Biochemist: How does an antibody grip a patch where glutamates, lysine and arginine lie among small hydrophobic surfaces? Covering a charged group costs it its water, and something must repay that. The site belongs to a Cro/C1-type HTH DNA-binding domain-containing protein from Bacillales.

The target sequence is: MRKVRCNLKAILEERGMEQKELAQITGIREATISELCRDINKMFPRTVIDKIADALQIDDINLLISIQDEKDGSRSE

The starting antibody Fv is: VH: QVQLVQSGAEVKKPGASVKVSCKASGYTFTSYNMNWVRQAPRQGLEWMGMIIVRYDITRYAQKFKDRVTMTRDTSTSTVYMELSSLRSEDTAVYYCARDRQDLRGTSLEYWGQGTLVTVSS VL: DIVMTQTPLSLSVTPGQPASISCRSSESVEANPGINLLYWYLHKPGQPPQLLIYLASNRYSGVPDRFSGSGSGTDFTLKISRVEAEDVGVYYCMQAMGGLRTFGGGTKVEIK

Structure prediction before any mutation:
Amino acid sequence: MRKVRCNLKAILEERGMEQKELAQITGIREATISELCRDINKMFPRTVIDKIADALQIDDINLLISIQDEKDGSRSE
Amino acid sequence: QVQLVQSGAEVKKPGASVKVSCKASGYTFTSYNMNWVRQAPRQGLEWMGMIIVRYDITRYAQKFKDRVTMTRDTSTSTVYMELSSLRSEDTAVYYCARDRQDLRGTSLEYWGQGTLVTVSS
Amino acid sequence: DIVMTQTPLSLSVTPGQPASISCRSSESVEANPGINLLYWYLHKPGQPPQLLIYLASNRYSGVPDRFSGSGSGTDFTLKISRVEAEDVGVYYCMQAMGGLRTFGGGTKVEIK
Repeated sequence: MRKVRCNLKAILEERGMEQKELAQITGIREATISELCRDINKMFPRTVIDKIADALQIDDINLLISIQDEKDGSRSE
Repeated sequence: QVQLVQSGAEVKKPGASVKVSCKASGYTFTSYNMNWVRQAPRQGLEWMGMIIVRYDITRYAQKFKDRVTMTRDTSTSTVYMELSSLRSEDTAVYYCARDRQDLRGTSLEYWGQGTLVTVSS
Repeated sequence: DIVMTQTPLSLSVTPGQPASISCRSSESVEANPGINLLYWYLHKPGQPPQLLIYLASNRYSGVPDRFSGSGSGTDFTLKISRVEAEDVGVYYCMQAMGGLRTFGGGTKVEIK
């Protein structure tokens, strides 16, 4: 099953930018940034994506949001 | 072409400070971050810190955080690294190296030519 | 800080033969599922280091396909399928978690 993943945590980790710093730069609430980094957000509002892409100079959405196959488990049964 | 041109070699006495420059050209200066890495004689590579050029945000390795300052001048597309309270152990070649601000795998992608700093009594 | 341990310390390789270098981190360098902040560099004498592999397994532009990276979490490998004379130098892994970069101790590759 395909699953949408948000890679914001990895981007911030690589750059050494704190979530609080991104929130200050973008004007996005810290709670919203935290949800994105924890990959638990329910939605990707256009304005949130616009602000993050501008602040981080991202020109390819696939760097921020990707689709992965969730079939990585021998868990059931 | 991306170029990172560093200032020339320096000889310093213990206790002094050194400020090494790294002038960038061939790209949009504020779209990339700059790192400083050194290599002492007969030793490996050692990361010192970075500056997020667009926002003037710095991150320093714990070993250097009390002695290093990284700054930038966007009007000259130049990054500076200043290391204070120099010791003989600080004798090394100092490199600037550029990061991109995304996950395209550009961490330390382009390097300057290196600057030899010699600390001797 | 995350400690990066490389093995072996040096390799002496017959031309055309494979080489394998291991890098182990003291903590996971997997920032998001499937994204490992792990990089490989080659440092040749008289030149600045050059990037070979980014995000554990991606070859940087212009890097020959005889270089490959693999691994996740804490254990990573760089393989050279057929070592050539131009591959001589010191290889370093590096991690980038939390904006703090740490290099491994290096692996010297020589031709015998």

Structural biologist: The site is mostly helix, with adjoining loops. All structures and outcomes here are computed rather than measured. H: and L: mark the antibody's heavy and light chains, target residues have no prefix, and numbering runs sequentially along each chain. Each variant is compared with the incumbent, the best design so far.

Biochemist: Summarise the effect of valine in place of H:Asp102, which rests against Leu63 from CDR-H3.

Structural biologist: Predicted binding is about the same, so the starting design remains the incumbent. Valine also meets Leu63, suggesting that this contact needs no carboxylate.

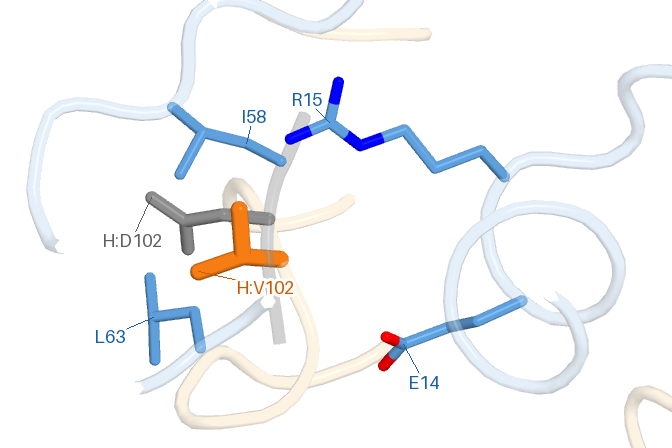
Valine (orange) in place of H:Asp102 (gray), with target residues Glu14, Arg15, Ile58 and Leu63 in blue. Throughout, dashed lines are the polar contacts of just the one model drawn; the discussion ignores those that don't recur across predictions.

Biochemist: L:Arg101 in CDR-L3 hydrogen-bonds to the Glu14 backbone. Does asparagine in its place do anything at all?

Structural biologist: Not really, it's predicted to be neutral. Asparagine makes no lasting contact and H:Met50 leaves Arg15, but new hydrogen bonds from the H:Leu103 backbone to Glu14, and between the L:Gly98 and Glu13 backbones, may compensate.

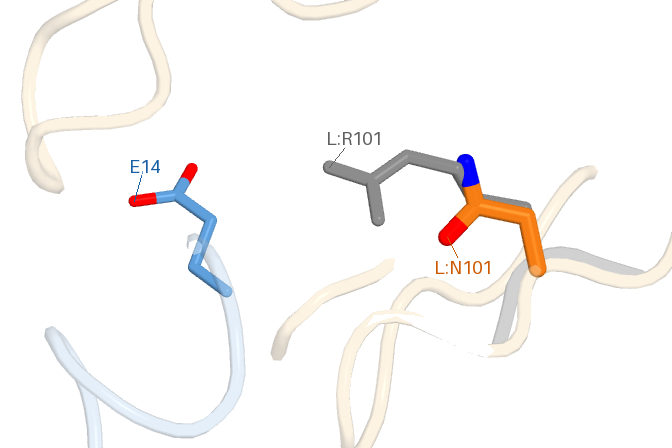
Asparagine in place of L:Arg101, with Glu14.

Biochemist: What does isoleucine in place of H:Leu103 do? That CDR-H3 leucine lies against Ala10, Ile11 and Glu14.

Structural biologist: Nothing notable; modelled binding holds steady. Isoleucine settles against Leu63 instead, perhaps trading one nonpolar contact for another.

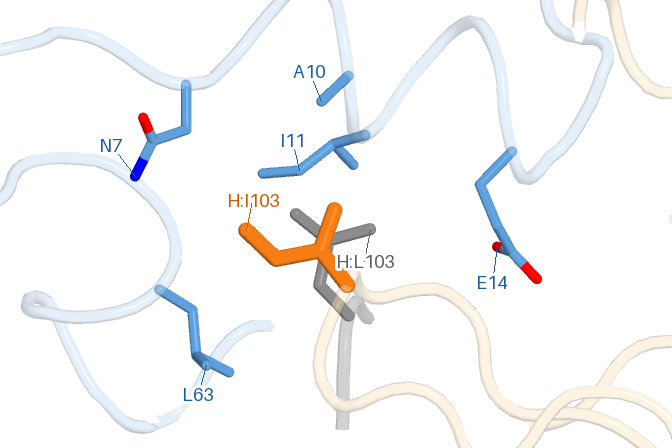
Isoleucine in place of H:Leu103, with Ala10, Ile11, Glu14 and Leu63.

Biochemist: Sum up phenylalanine in place of L:Arg101, the partner of the Glu14 backbone.

Structural biologist: Essentially unaltered binding is predicted. The ring only grazes Glu14. Since asparagine is tolerated too, the arginine's hydrogen bond seems dispensable.

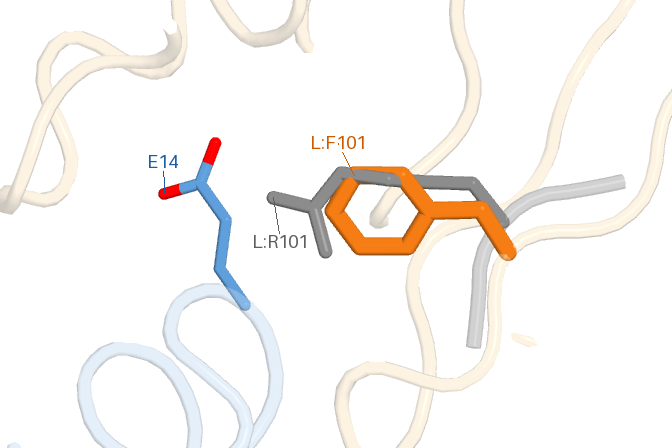
Phenylalanine in place of L:Arg101, with Glu14.

Biochemist: H:Arg59 in CDR-H2 donates a hydrogen bond to the Gly16 backbone. Does lysine in its place matter?

Structural biologist: Not appreciably, by the prediction. Lysine leans on Gly16, H:Ser31 gains a hydrogen bond to Gln57, and H:Leu103 loses Ala10. These small exchanges may cancel.

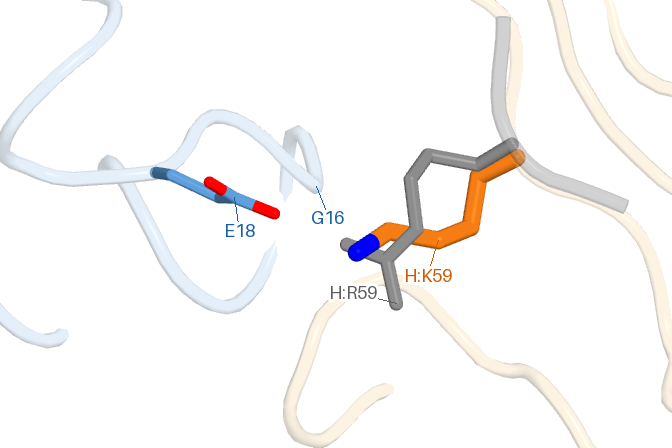
Lysine in place of H:Arg59, with Gly16 and Glu18.

Biochemist: What does lysine in place of H:Ser107 do? The serine, in CDR-H3, just brushes Glu14.

Structural biologist: It greatly weakens predicted binding. No reliable bound arrangement emerges, so there are no contacts to interpret. Possibly the long side chain doesn't fit, despite the opposite charge nearby.

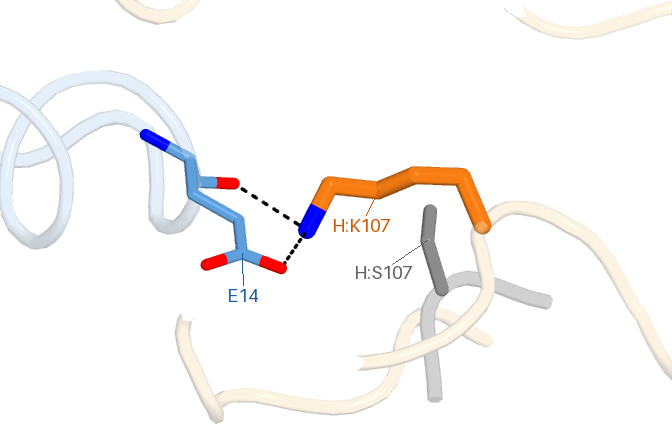
Lysine in place of H:Ser107, with Glu14.

Biochemist: Summarise the consequence of tryptophan in place of H:Asn33, a CDR-H1 residue in faint contact with Arg15.

Structural biologist: Sharply reduced binding is predicted, and the antibody can't be placed on the target with confidence. The indole may be too bulky for the space beside Arg15.

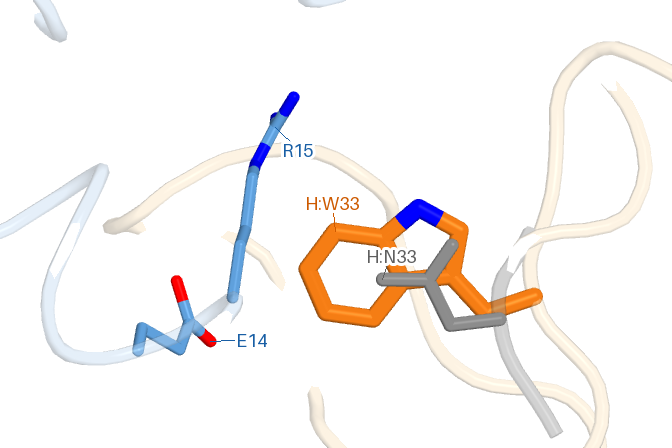
Tryptophan in place of H:Asn33, with Glu14 and Arg15.

Biochemist: Does tyrosine in place of H:Leu103 do anything, given the leucine's contacts with Ala10, Ile11 and Glu14?

Structural biologist: Not really; the computed effect is neutral. Tyrosine merely skims Leu63, and the H:Gln101 backbone loses its hydrogen bond to Arg15. The contacts don't explain why this costs so little, but neither replacement suggests that leucine is essential.

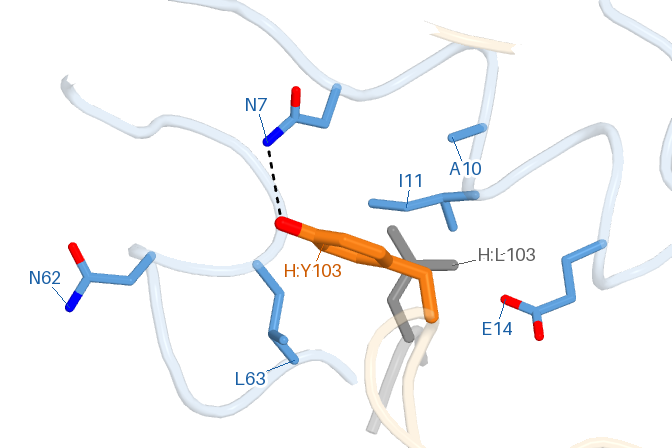
Tyrosine in place of H:Leu103, with Ala10, Ile11, Glu14 and Leu63.

Biochemist: What does glutamine in place of H:Asn33 do to binding, where the asparagine scarcely reaches Arg15?

Structural biologist: Predicted binding holds steady. Glutamine lies against Arg15 without evident benefit. The position apparently has room for an extra methylene, though not for an indole.

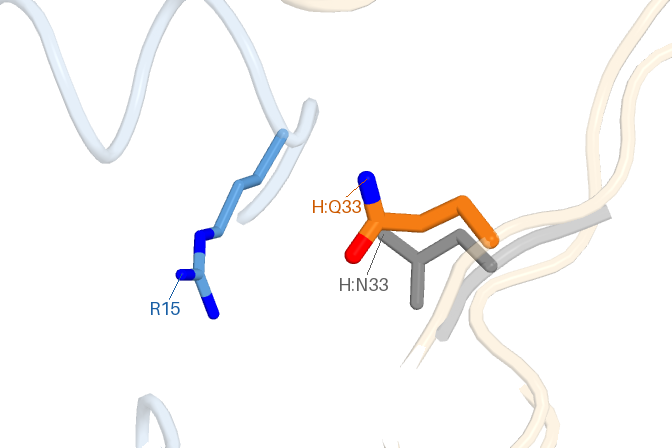
Glutamine in place of H:Asn33, with Arg15.

Biochemist: L:Leu37 in CDR-L1 sits against Glu13 and Glu14. Sum up aspartate in its place.

Structural biologist: Greatly reduced binding is expected, with no dependable model of the complex. Leucine can cover the glutamates' methylene groups, whereas aspartate would bring a negative charge up to two others. Repulsion and lost packing are plausible causes.

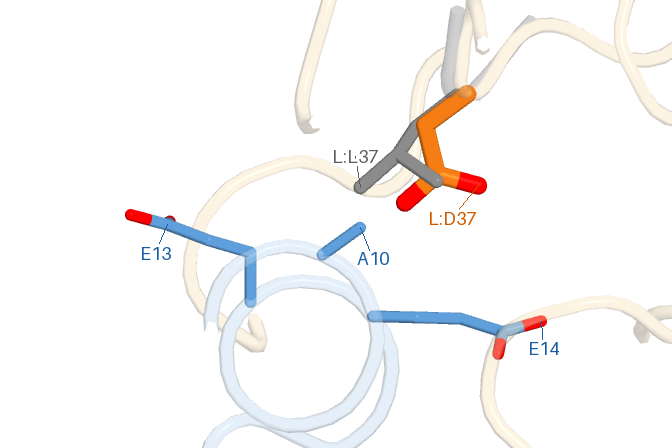
Aspartate in place of L:Leu37, overlaid on the earlier design's pose, with Ala10, Glu13 and Glu14.

Biochemist: H:Arg104 in CDR-H3 forms a salt bridge with Asp60 and contacts Leu63. Does proline in its place do anything?

Structural biologist: Yes, it strengthens predicted binding, and this variant becomes the incumbent. Proline has no persistent target contact, while H:Asp102 loses Leu63 and H:Leu103 loses Ala10, so contacts don't account for the gain. Proline restricts the backbone and may favor a useful loop shape.

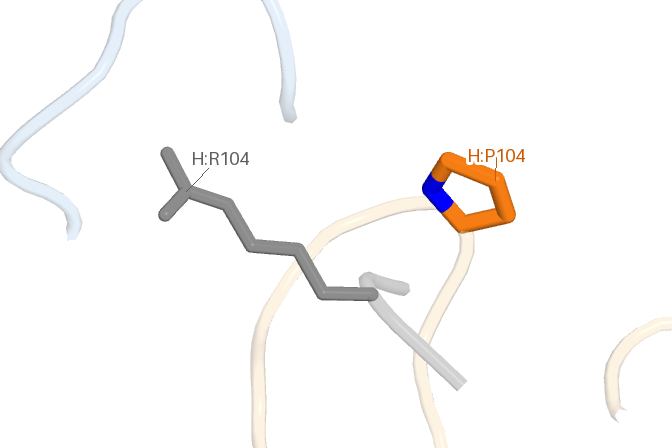
Proline in place of H:Arg104, with the old binder overlaid on the new pose.

Biochemist: With that proline carried forward, what does asparagine in place of neighbouring H:Gly105 do? The glycine lightly touches Glu14.

Structural biologist: It weakens modelled binding. Asparagine brushes Ile11, Glu14, Arg15 and Leu63 without engaging any firmly. The loop may need glycine's small size or its unusual backbone angles.

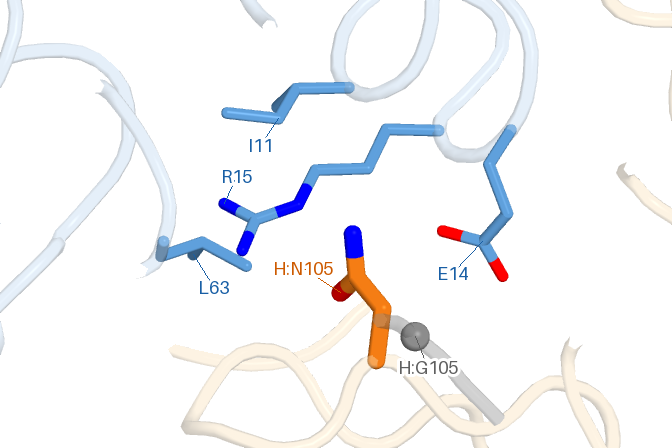
Asparagine in place of H:Gly105, with Ile11, Glu14, Arg15 and Leu63.

Biochemist: Summarise aspartate in place of L:Gly34, which grazes Arg75 from CDR-L1.

Structural biologist: Predicted binding is practically unaltered, so the incumbent stays. Aspartate hydrogen-bonds to the Arg75 backbone. That lies near the target's C-terminus, where mobility and competing water may make a bond worth little.

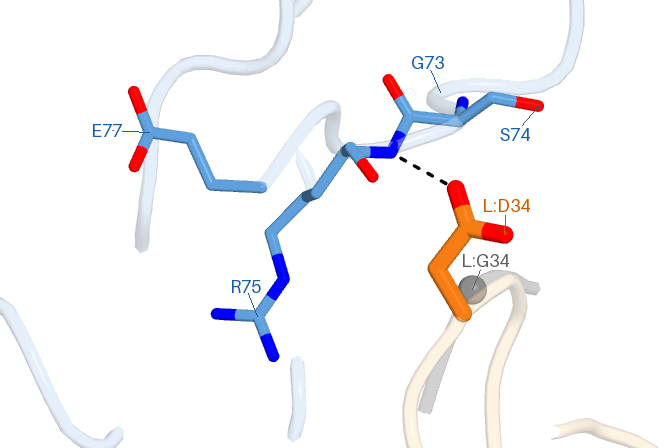
Aspartate in place of L:Gly34, with Gly73, Ser74, Arg75 and Glu77.

Biochemist: H:Asp99 in CDR-H3 makes marginal contact with Glu14. Does leucine in its place change anything?

Structural biologist: Yes, it greatly strengthens predicted binding, and it joins the proline in a new incumbent. Leucine itself keeps no steady hold on the target. However, H:Asp102 gains a salt bridge with Arg15, H:Ser31 packs against Gln57, and H:Met50 shifts from Arg15 to Gly16, while L:Asn32 loses Asn7. My inference is that removing a carboxylate near Glu14 eases repulsion or a desolvation cost and lets the loop settle better.

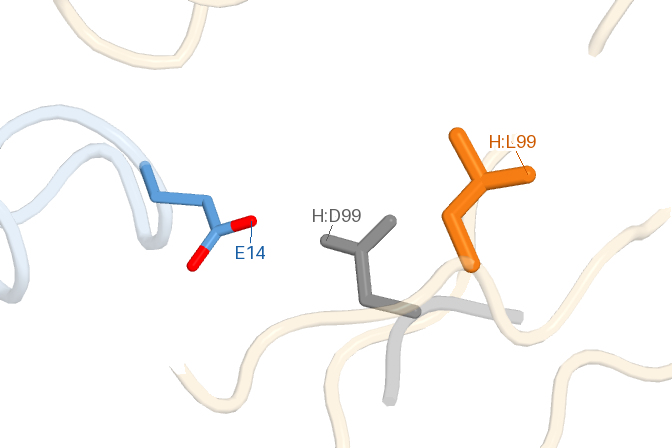
Leucine in place of H:Asp99, with Glu14.

Biochemist: What does aspartate in place of H:Arg100 do? That arginine, next along the loop, also only brushes Glu14.

Structural biologist: Nothing notable to computed binding. The aspartate lies close to the like charge of Glu14, yet is tolerated. The contacts don't say why, but they caution against treating every nearby acid as harmful.

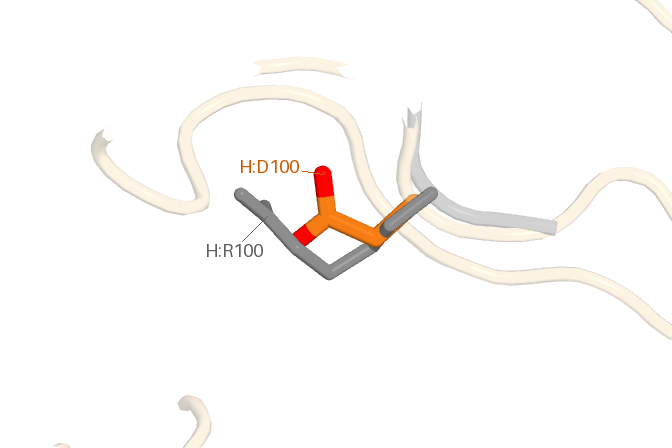
Aspartate in place of H:Arg100, with no target residue near enough to be drawn.

Biochemist: L:Gly98 in CDR-L3 uses its backbone to hydrogen-bond with both the backbone and side chain of Glu13. Sum up aspartate in its place.

Structural biologist: Reduced binding is predicted. The bond to the side chain survives, but the one between backbones goes, and the new carboxylate sits near Glu13. H:Ser31 also loses Gln57, and L:Ala31 its bond to Lys9. Repulsion and these losses probably outweigh the contacts gained by H:Arg59 with Glu18, L:Asn32 with Asn7 and L:Gly99 with Glu13.

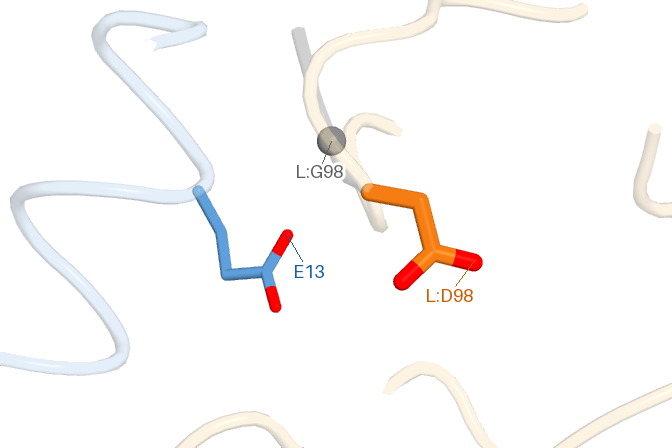
Aspartate in place of L:Gly98, with Glu13.

Biochemist: H:Met50 in CDR-H2 now rests on Gly16. Does tyrosine in its place do anything?

Structural biologist: Yes, it severely weakens predicted binding. Tyrosine keeps that contact and hydrogen-bonds to the Gly16 backbone, while H:Leu99 reaches Arg15 and H:Pro104 reaches Leu63. But H:Asp102 loses both its Arg15 salt bridge and Leu63, and H:Leu103 loses Ala10. The rigid ring seems to win a local bond by disturbing CDR-H3.

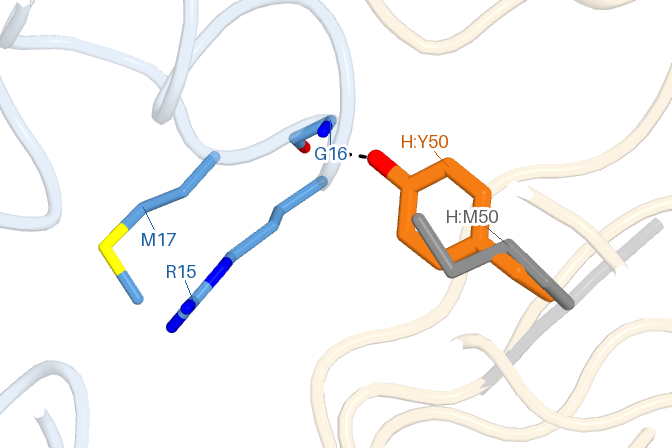
Tyrosine in place of H:Met50, with Arg15, Gly16 and Met17.

Biochemist: What does lysine in place of H:Arg59 do in this incumbent, where the arginine bonds to the Gly16 backbone and also forms salt bridges with Glu18 and Glu21?

Structural biologist: Binding is again expected to hold steady. Lysine preserves all those interactions, and L:Ile35 picks up Arg75. Either long, positively charged side chain appears to serve.

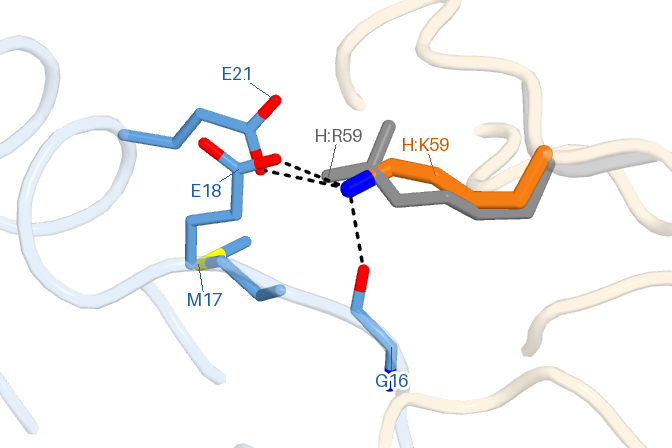
Lysine in place of H:Arg59, with Gly16, Met17, Glu18 and Glu21.

Biochemist: Which design comes out best overall?

Structural biologist: The one with proline in place of H:Arg104 and leucine in place of H:Asp99. Its predicted binding is far better than the starting design's, and its interface is modelled with confidence.

Its sequence is: VH: QVQLVQSGAEVKKPGASVKVSCKASGYTFTSYNMNWVRQAPRQGLEWMGMIIVRYDITRYAQKFKDRVTMTRDTSTSTVYMELSSLRSEDTAVYYCARLRQDLPGTSLEYWGQGTLVTVSS VL: DIVMTQTPLSLSVTPGQPASISCRSSESVEANPGINLLYWYLHKPGQPPQLLIYLASNRYSGVPDRFSGSGSGTDFTLKISRVEAEDVGVYYCMQAMGGLRTFGGGTKVEIK

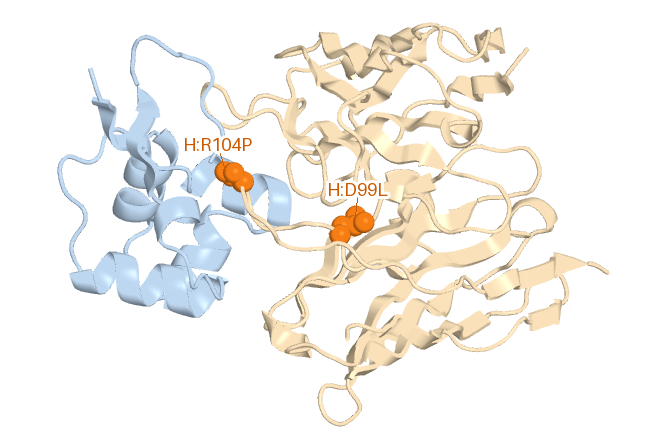
The whole final complex, with the target pale blue, the binder pale orange and the side chains that differ from the start as orange spheres.

Biochemist: So what does this target want from a binder?

Structural biologist: The predictions favor a light chain that meets the helix around Ala10, Glu13 and Glu14 with nonpolar surface and neutral hydrogen-bonding groups. L:Ala31, L:Ile35 and L:Leu37 supply packing, while L:Asn32, L:Tyr39 and the backbones of L:Gly98 and L:Gly99 supply bonds.

On the heavy chain, they favor flexible H:Met50 against Gly16, a modest amide at H:33 beside Arg15, and arginine or lysine at H:59 facing Glu18 and Glu21. H:Gln101 and H:Asp102 hold Arg15, although valine is tolerated at H:102 in the starting design, which lacks that salt bridge. H:Tyr55 covers Met17, Ile25 and Ala55, flanked by H:Ile52 and H:Ile57, and H:Ser31 and H:Arg54 meet Gln57, but no variant tests these residues. H:103 and L:101 make contacts yet accept substitutes.

Both predicted gains come from CDR-H3 residues with no steady target contact, leucine at H:99 and proline at H:104, so the loop's shape and charge probably matter alongside what it touches. The predictions disfavor aspartate at L:37 or L:98, large rings at H:33 or H:50, lysine at H:107 and asparagine in place of H:Gly105. An added hydrogen bond is best judged by what happens to the rest of the interface.